# Mutating a minibinder against a winged helix-turn-helix regulator

The target is a bacterial winged helix-turn-helix transcriptional regulator.

Target sequence: MHELPTTPRPTTEMFAERARVIKALAHPSRLLIVDELSRGERCVCELTELVGHDISTVSKHLAVLKRVGIVADEKRGLQVYYRLKTPCVLNFFACIENVLRDR

Starting minibinder: SMLDEFLRELAEIDPSDPARYKQRVRRLLYKYRDKYQEAFLAEDDDVENPSELEKQLMRDFNEIYRIAMEIINQ

Every structure and outcome described here comes from a model's prediction, and none from an experiment.

## Phenylalanine 40 to alanine

What happens if the binder's second helix gives up a ring, changing phenylalanine 40 to alanine? The mutation is predicted to strengthen binding, and this variant becomes the parent, the design on which the next step builds.

Ala40 touches the target's Lys60 just as Phe40 does, while the binder's Leu41 gains contact with target Ala63 and Val64. Binder Arg26 also gains a hydrogen bond to the backbone of target Leu78. The smaller side chain may let the helix settle closer.

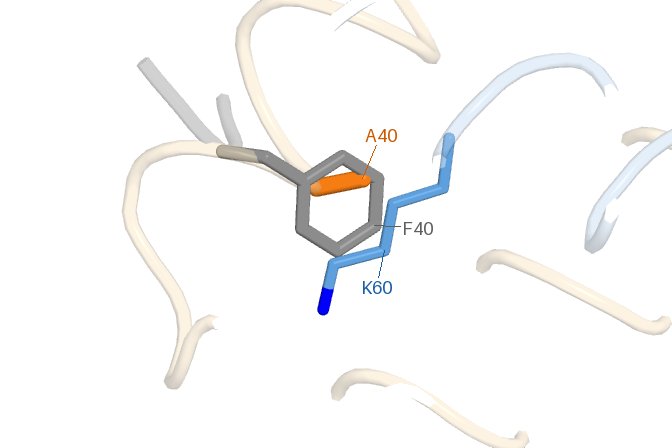
Phenylalanine 40 to alanine beside target Lys60, with the old side chain gray, the new one orange and the target blue. Each close-up shows one of several predicted models, with close polar atoms joined by dashes; the text follows the consensus of the predictions, so the two can differ.

## Arginine 26 to alanine

Earlier in the same helix, what comes of changing arginine 26 to alanine? This step is computed to be favorable, and Ala26 joins the parent.

Alanine keeps contact with target Leu78, although both position 26 and binder Tyr30 lose their hydrogen bonds to its backbone. The binder's Ile72 now reaches Leu78 too. Nonpolar contact around this loop leucine may be worth more than the lost bonds.

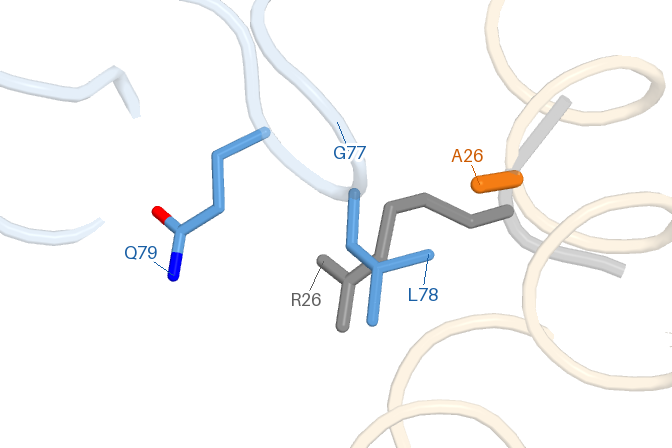
Arginine 26 to alanine, with target Gly77, Leu78 and Gln79.

## Leucine 41 to phenylalanine

How does a larger hydrophobic residue fare in the second helix, with leucine 41 to phenylalanine? The variant is predicted to bind more weakly, so the parent keeps Leu41.

The ring meets the same target helix residues as leucine, Ala63, Val64 and Arg67, and binder Glu54 stops resting against target Lys60. The extra bulk finds no new partner and may fit this surface less well.

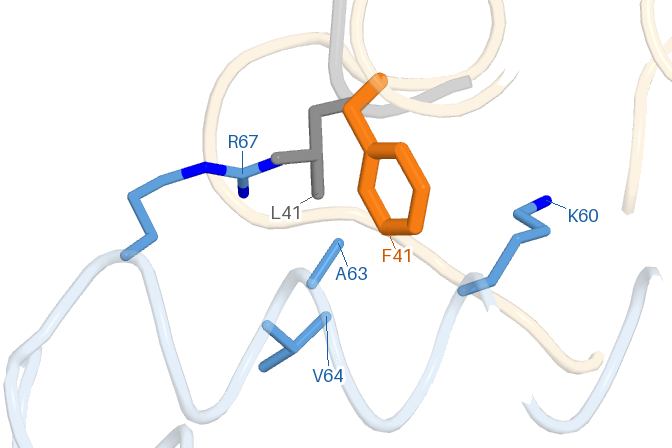
Leucine 41 to phenylalanine, with target Lys60, Ala63, Val64 and Arg67.

## Aspartate 44 to valine and valine 47 to methionine

What if a binder loop takes two mutations, aspartate 44 to valine and valine 47 to methionine? Predicted binding stays about the same, and neither is kept.

Asp44 has a backbone hydrogen bond with target Lys60, which Val44 only grazes. Met47 retains valine's contacts with target Lys60 and His61 and adds His27. Meanwhile, binder Glu48 loses its hydrogen bond to His27, and binder Arg33 its salt bridge to target Asp73. Gains and losses may cancel, but the pair cannot be separated here.

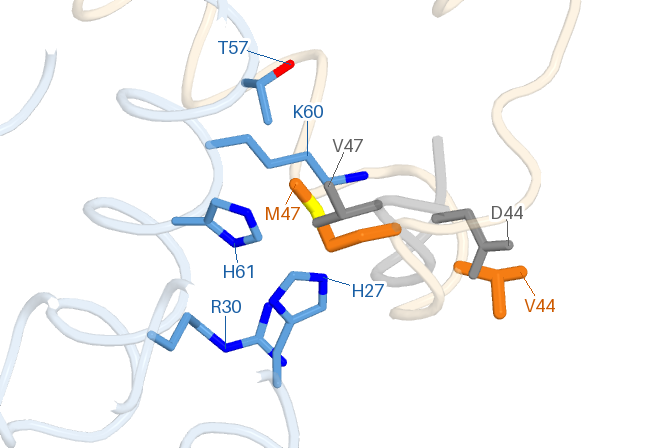
Valine 47 to methionine and aspartate 44 to valine, with target His27, Arg30, Thr57, Lys60 and His61.

## Alanine 40 to glutamate

What does a negative charge do, introduced by changing alanine 40 to glutamate? It is predicted to weaken binding greatly, and Ala40 stays.

Glu40 keeps alanine's contact with target Lys60 and adds a salt bridge. However, binder Asp44 loses its backbone hydrogen bond with that lysine, and binder Glu54 no longer lies against it. Since phenylalanine also trails alanine, the likely lesson is that space is tight here, even for a complementary charge.

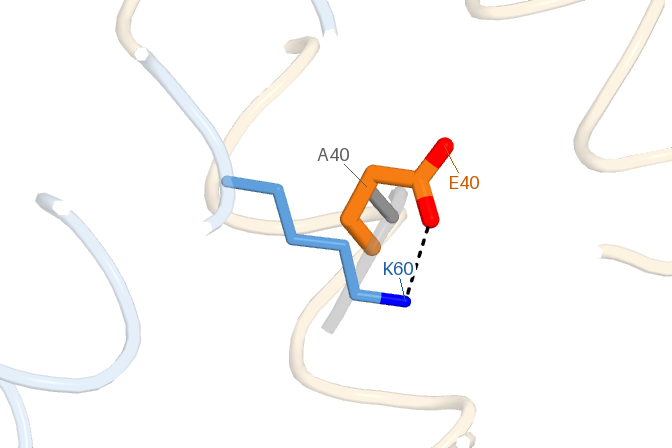
Alanine 40 to glutamate, next to target Lys60.

## Phenylalanine 61 to leucine

In the binder's third helix, what follows from phenylalanine 61 to leucine? The mutation is computed to be roughly neutral, and the parent is unchanged.

Phe61 touches target Ile55 and Ser56, whereas leucine reaches only Ser56. Elsewhere, binder Arg33 trades its salt bridge to target Asp73 for contact with Val44 and a hydrogen bond to Ser59. The ring appears dispensable, at least when another hydrophobic residue replaces it.

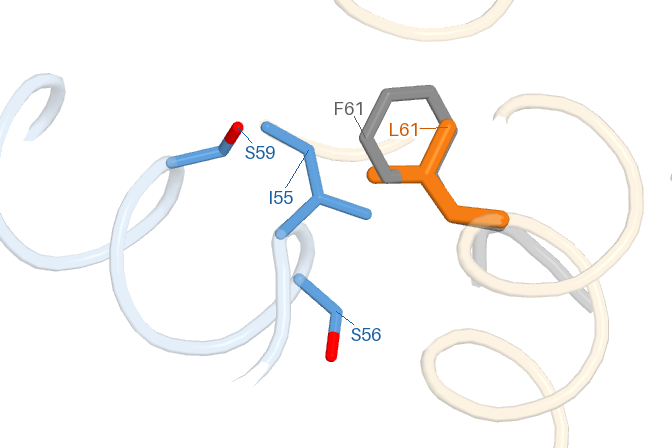
Phenylalanine 61 to leucine, with target Ile55, Ser56 and Ser59.

## Tyrosine 65 to isoleucine

One helical turn along, how does tyrosine 65 to isoleucine fare? This variant is predicted to bind far more weakly and is set aside.

Both side chains touch target Ile55, but with isoleucine in place, binder Phe61 loses its own contact there. A short, beta-branched residue may cover this patch less well than a broad ring. The contacts alone do not explain so large a drop, since position 61 loses Ile55 harmlessly in the previous step.

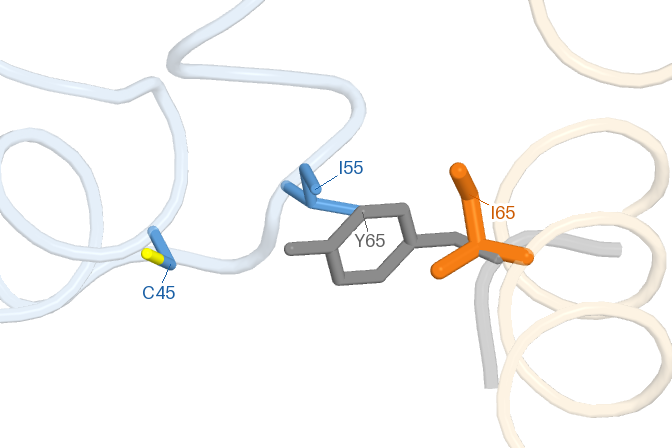
Tyrosine 65 to isoleucine, with target Cys45 and Ile55.

## Alanine 26 to histidine and arginine 33 to methionine

What should we expect from alanine 26 to histidine together with arginine 33 to methionine, both in the second helix? The pair is computed to be unfavorable, and the parent takes neither.

His26 keeps contact with target Leu78 and adds a hydrogen bond to its backbone. Met33 reaches target Val44 but gives up arginine's salt bridge to Asp73 and its hydrogen bond and packing with Tyr82. Binder Tyr30 also loses hydrogen bonds to the target backbone at Gly77 and Gln79. These polar losses may be responsible, though neither mutation can be blamed alone.

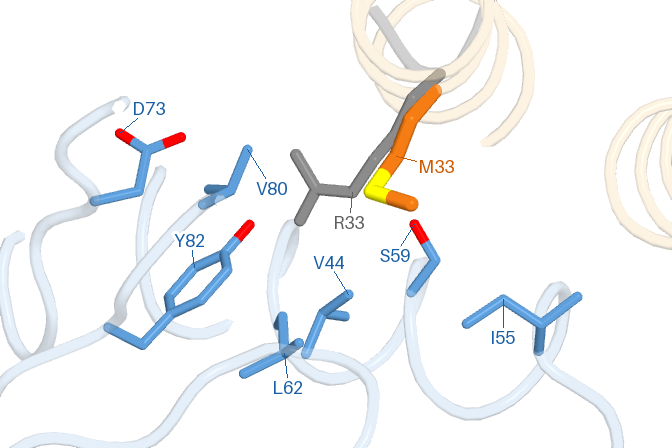
Arginine 33 to methionine, with target Val44, Ile55, Ser59, Leu62, Asp73, Val80 and Tyr82.

## Arginine 33 to tryptophan

And if the only change is arginine 33 to tryptophan? The design is predicted to bind more tightly and becomes the parent.

The salt bridge to target Asp73 goes, but tryptophan preserves the hydrogen bond and contact with Tyr82 while spreading across Val44, Ile55 and Ser59. Binder Gln37 gains hydrogen bonds to target Ser59 and Tyr82. The indole offers a wide nonpolar face and an NH donor, which plausibly suits a hydrophobic patch edged with hydroxyl groups.

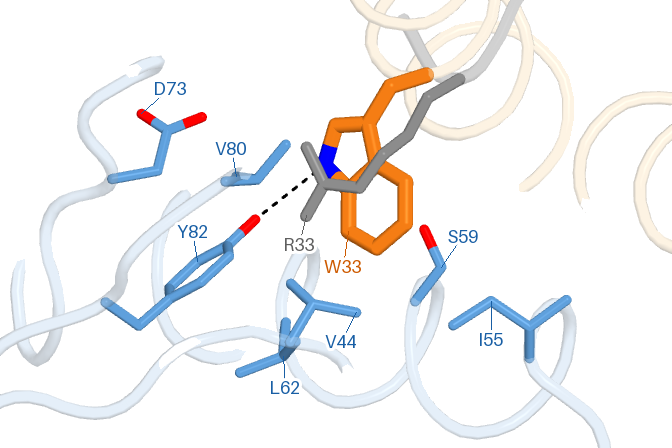
Arginine 33 to tryptophan, among target Val44, Ile55, Ser59, Leu62, Asp73, Val80 and Tyr82.

## Alanine 26 to lysine

How does this parent respond to alanine 26 to lysine? The mutation is computed to be strongly unfavorable, so Ala26 remains.

Lysine still touches target Leu78, but binder Ile72 no longer does, and binder Trp33 loses its packing against target Tyr82. Arginine also does worse than alanine here, which suggests that a long, positively charged side chain is unwelcome, perhaps because the target's Lys75 is nearby.

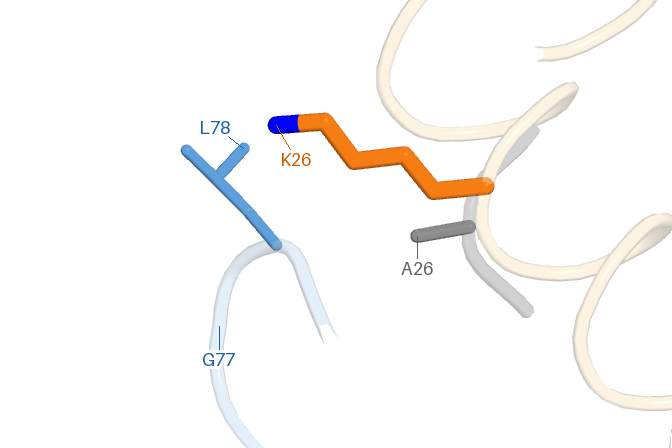
Alanine 26 to lysine, with target Gly77 and Leu78.

## Arginine 27 to aspartate and aspartate 34 to asparagine

What comes of rearranging charge on the second helix, with arginine 27 to aspartate and aspartate 34 to asparagine? Together they are predicted to strengthen binding, and both are carried forward.

Beforehand, Arg27 has no lasting target contact, and Asp34 pairs with target Lys75 while sitting near the like-charged Asp73. Afterward, Asp27 supplies the salt bridge to Lys75, and neutral Asn34 merely brushes target Lys66. Binder Tyr30 shifts its hydrogen bonding from the target backbone to Asp73, and binder Gln23 engages target Gly77 and Leu78. The pair seems to keep an attraction while removing a repulsion, though each mutation's share is unknown.

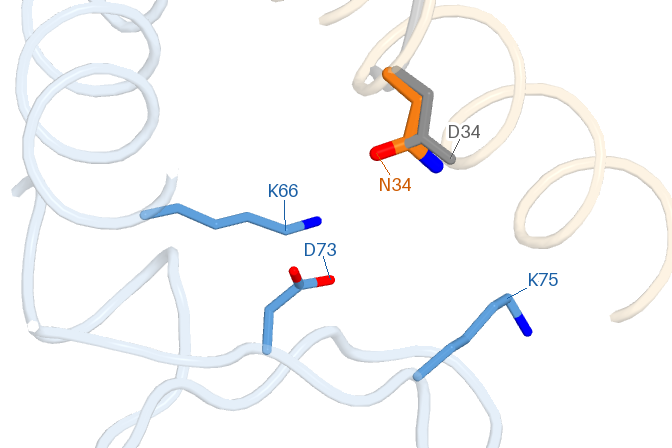
Aspartate 34 to asparagine, with target Lys66, Asp73 and Lys75.

## Glutamine 23 to arginine

Does glutamine 23 to arginine, also in the second helix, make a difference? Predicted binding hardly moves, and Gln23 is retained.

Glutamine donates a hydrogen bond to the backbone of target Gly77 and lies against Leu78, while arginine only skims Leu78. Those contacts therefore seem to contribute little.

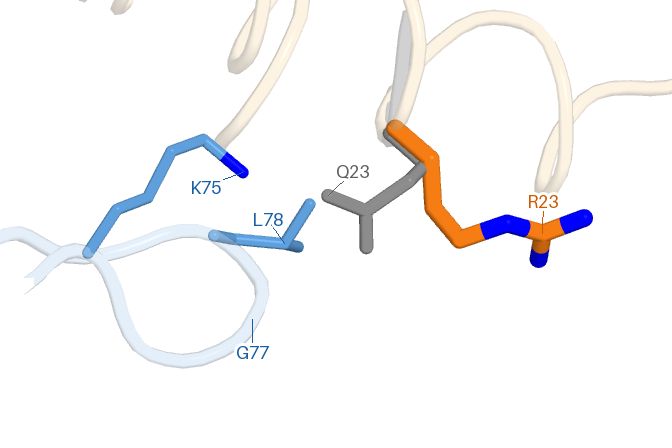
Glutamine 23 to arginine, with target Lys75, Gly77 and Leu78.

## Leucine 41 to tyrosine

What about a ring with a polar tip, as in leucine 41 to tyrosine? This step is predicted to weaken binding and is not kept.

Tyrosine holds on to target Arg67 but loses leucine's contacts with Ala63 and Val64, and binder Asp45 loses its salt bridge to Arg67. With phenylalanine also falling short, this stretch of target helix appears to favor leucine's shape over an aromatic ring.

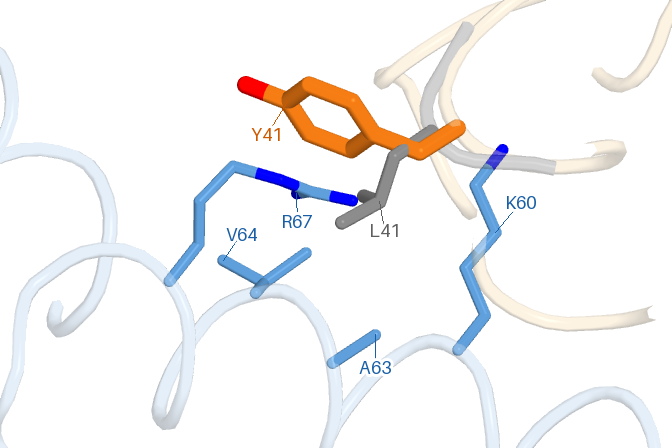
Leucine 41 to tyrosine, with target Lys60, Ala63, Val64 and Arg67.

## Tyrosine 36 to serine

What happens when tyrosine 36 to serine leaves a hydroxyl on the second helix but removes the ring? The variant is predicted to bind more weakly, so the parent keeps Tyr36.

Tyrosine lies across target Ser56 and Ser59 and forms a hydrogen bond to the Ser56 backbone. Serine makes no persistent contact, presumably because it is too short to span the gap.

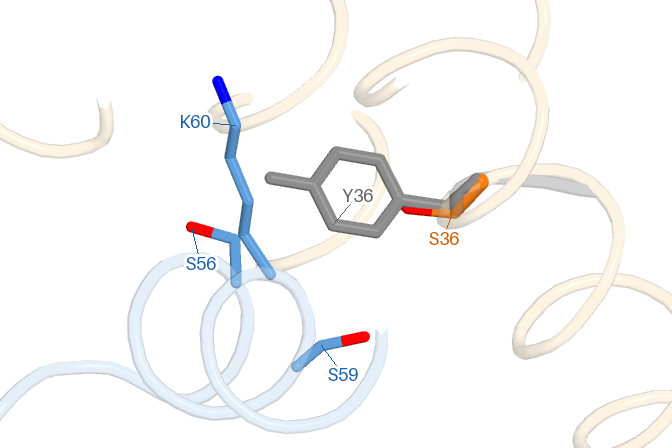
Tyrosine 36 to serine, with target Ser56, Ser59 and Lys60.

## Valine 47 to aspartate

Back in the binder loop, what is the effect of valine 47 to aspartate? It is computed to be about neutral, and Val47 stays.

Aspartate gives up valine's contacts with target Lys60 and His61. Binder Asp44 also loses its bonds to Lys60, and binder Asp45 its salt bridge to target Arg67. As with the earlier loop mutations, the result suggests that this segment bears little of the load.

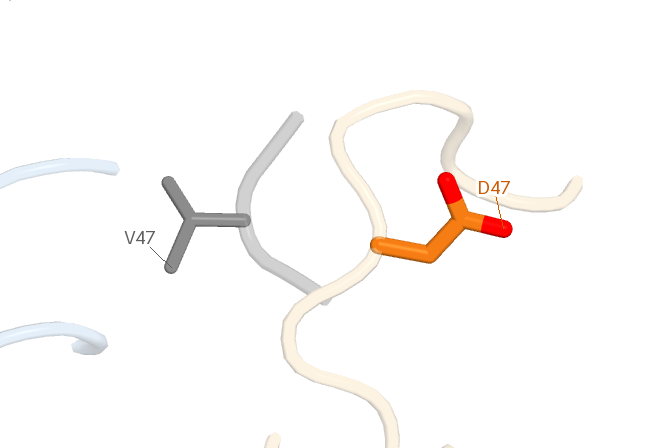
Valine 47 to aspartate, with the old binder overlaid on the new pose and no target residue near enough to draw.

## Alanine 26 to phenylalanine

How does a large, uncharged residue fare, with alanine 26 to phenylalanine? The variant is predicted to bind about as tightly as the parent, which keeps alanine.

Where Ala26 touches only target Leu78, the ring also reaches Lys75, Gly77, Gln79 and Val80, with no evident benefit from the wider contact. Since bulk is tolerated, charge becomes the likelier explanation for the arginine and lysine results.

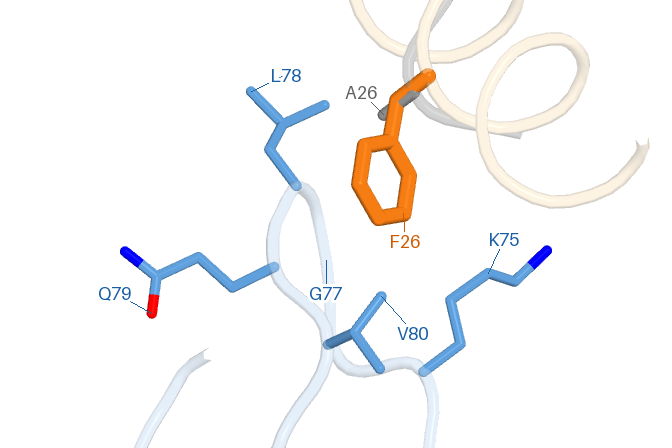
Alanine 26 to phenylalanine, with target Lys75, Gly77, Leu78, Gln79 and Val80.

## Aspartate 27 to glutamate

Does the length of the acid matter when we change aspartate 27 to glutamate? Computed binding is essentially unchanged, and Asp27 remains.

Glutamate touches target Lys75 without aspartate's salt bridge, and binder Gln23 lets go of target Gly77 and Leu78. A negative charge near Lys75 may be enough, or the bridge may simply matter little.

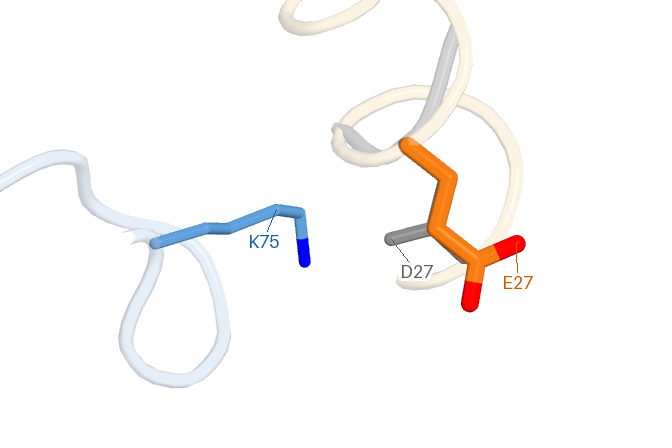
Aspartate 27 to glutamate, beside target Lys75.

## Tryptophan 33 to valine

What does a smaller hydrophobic residue do, with tryptophan 33 to valine? The mutation is computed to be unfavorable, and Trp33 stays.

In this parent, tryptophan contacts target Val44, Ile55, Ser59, Leu62 and Tyr82, with a hydrogen bond to the last. Valine scarcely reaches Ser59, and a new hydrogen bond from binder Gln37 to target Lys66 apparently cannot compensate. The site seems to need reach as well as hydrophobicity.

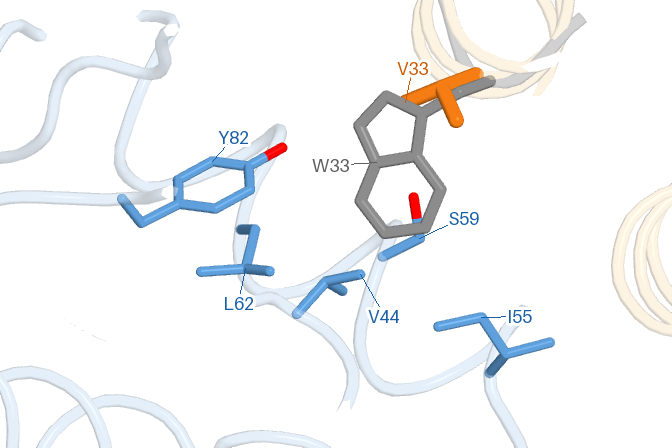
Tryptophan 33 to valine, with target Val44, Ile55, Ser59, Leu62 and Tyr82.

## Tyrosine 65 to phenylalanine

What follows from removing just a hydroxyl, with tyrosine 65 to phenylalanine? Predicted binding is much the same, and the parent stands.

Either ring rests against target Ile55. Set beside the large predicted loss with isoleucine, this points to the aromatic ring as the useful part of Tyr65.

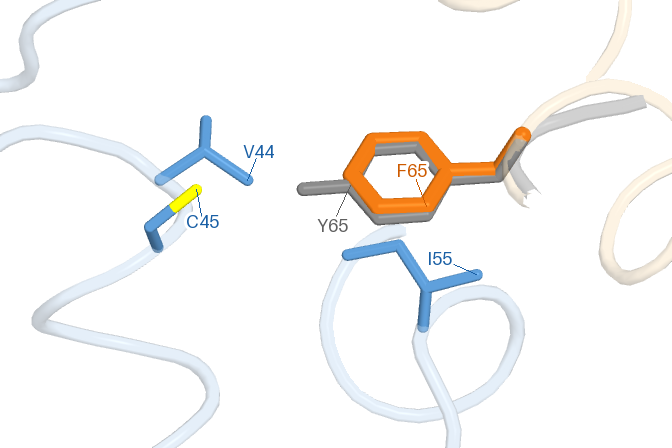
Tyrosine 65 to phenylalanine, with target Val44, Cys45 and Ile55.

## The resulting design

The best design of the series combines arginine 26 to alanine, arginine 27 to aspartate, arginine 33 to tryptophan, aspartate 34 to asparagine and phenylalanine 40 to alanine. It is predicted to bind far more tightly than the start, and its interface is modelled with confidence.

Final sequence: SMLDEFLRELAEIDPSDPARYKQRVADLLYKYWNKYQEAALAEDDDVENPSELEKQLMRDFNEIYRIAMEIINQ

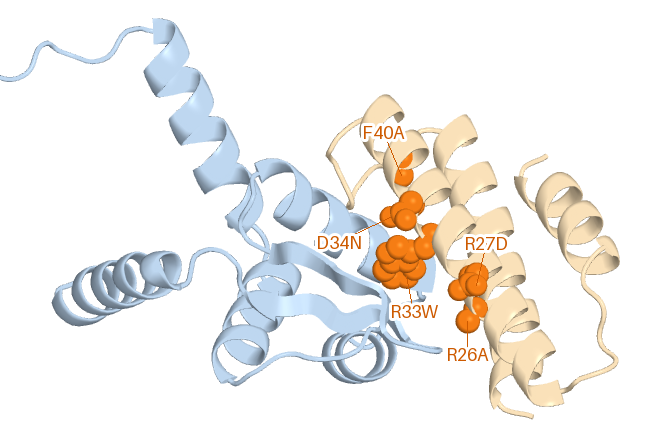
The whole final complex, with the target pale blue, the binder pale orange and the side chains that differ from the start as orange spheres.

## What does this target want from a binder?

The predictions favor an interface carried mainly by the binder's second helix, with support from the third. They favor tryptophan at 33 against target Val44, Ile55, Leu62 and Tyr82, tyrosine at 36 across Ser56 and Ser59, and an aromatic ring at 65 over Ile55. Among the residues tried, small alanine does best at 40, facing target Lys60, and leucine at 41, facing Ala63, Val64 and Arg67. Binder Gln37 and Asn62 supply hydrogen bonds, though no step tests their worth.

Near target Asp73, Lys75 and Leu78, the predictions favor an uncharged binder residue at 26, and an acid at 27 combined with a neutral residue at 34. Binder positions 23, 44, 47 and 61 tolerate the substitutions tried.

The predictions argue against a positive charge at 26, short side chains at 33 or 36, phenylalanine or glutamate at 40, aromatic rings at 41 and isoleucine at 65. A new salt bridge or a wider contact is best judged together with what the neighboring residues gain or lose.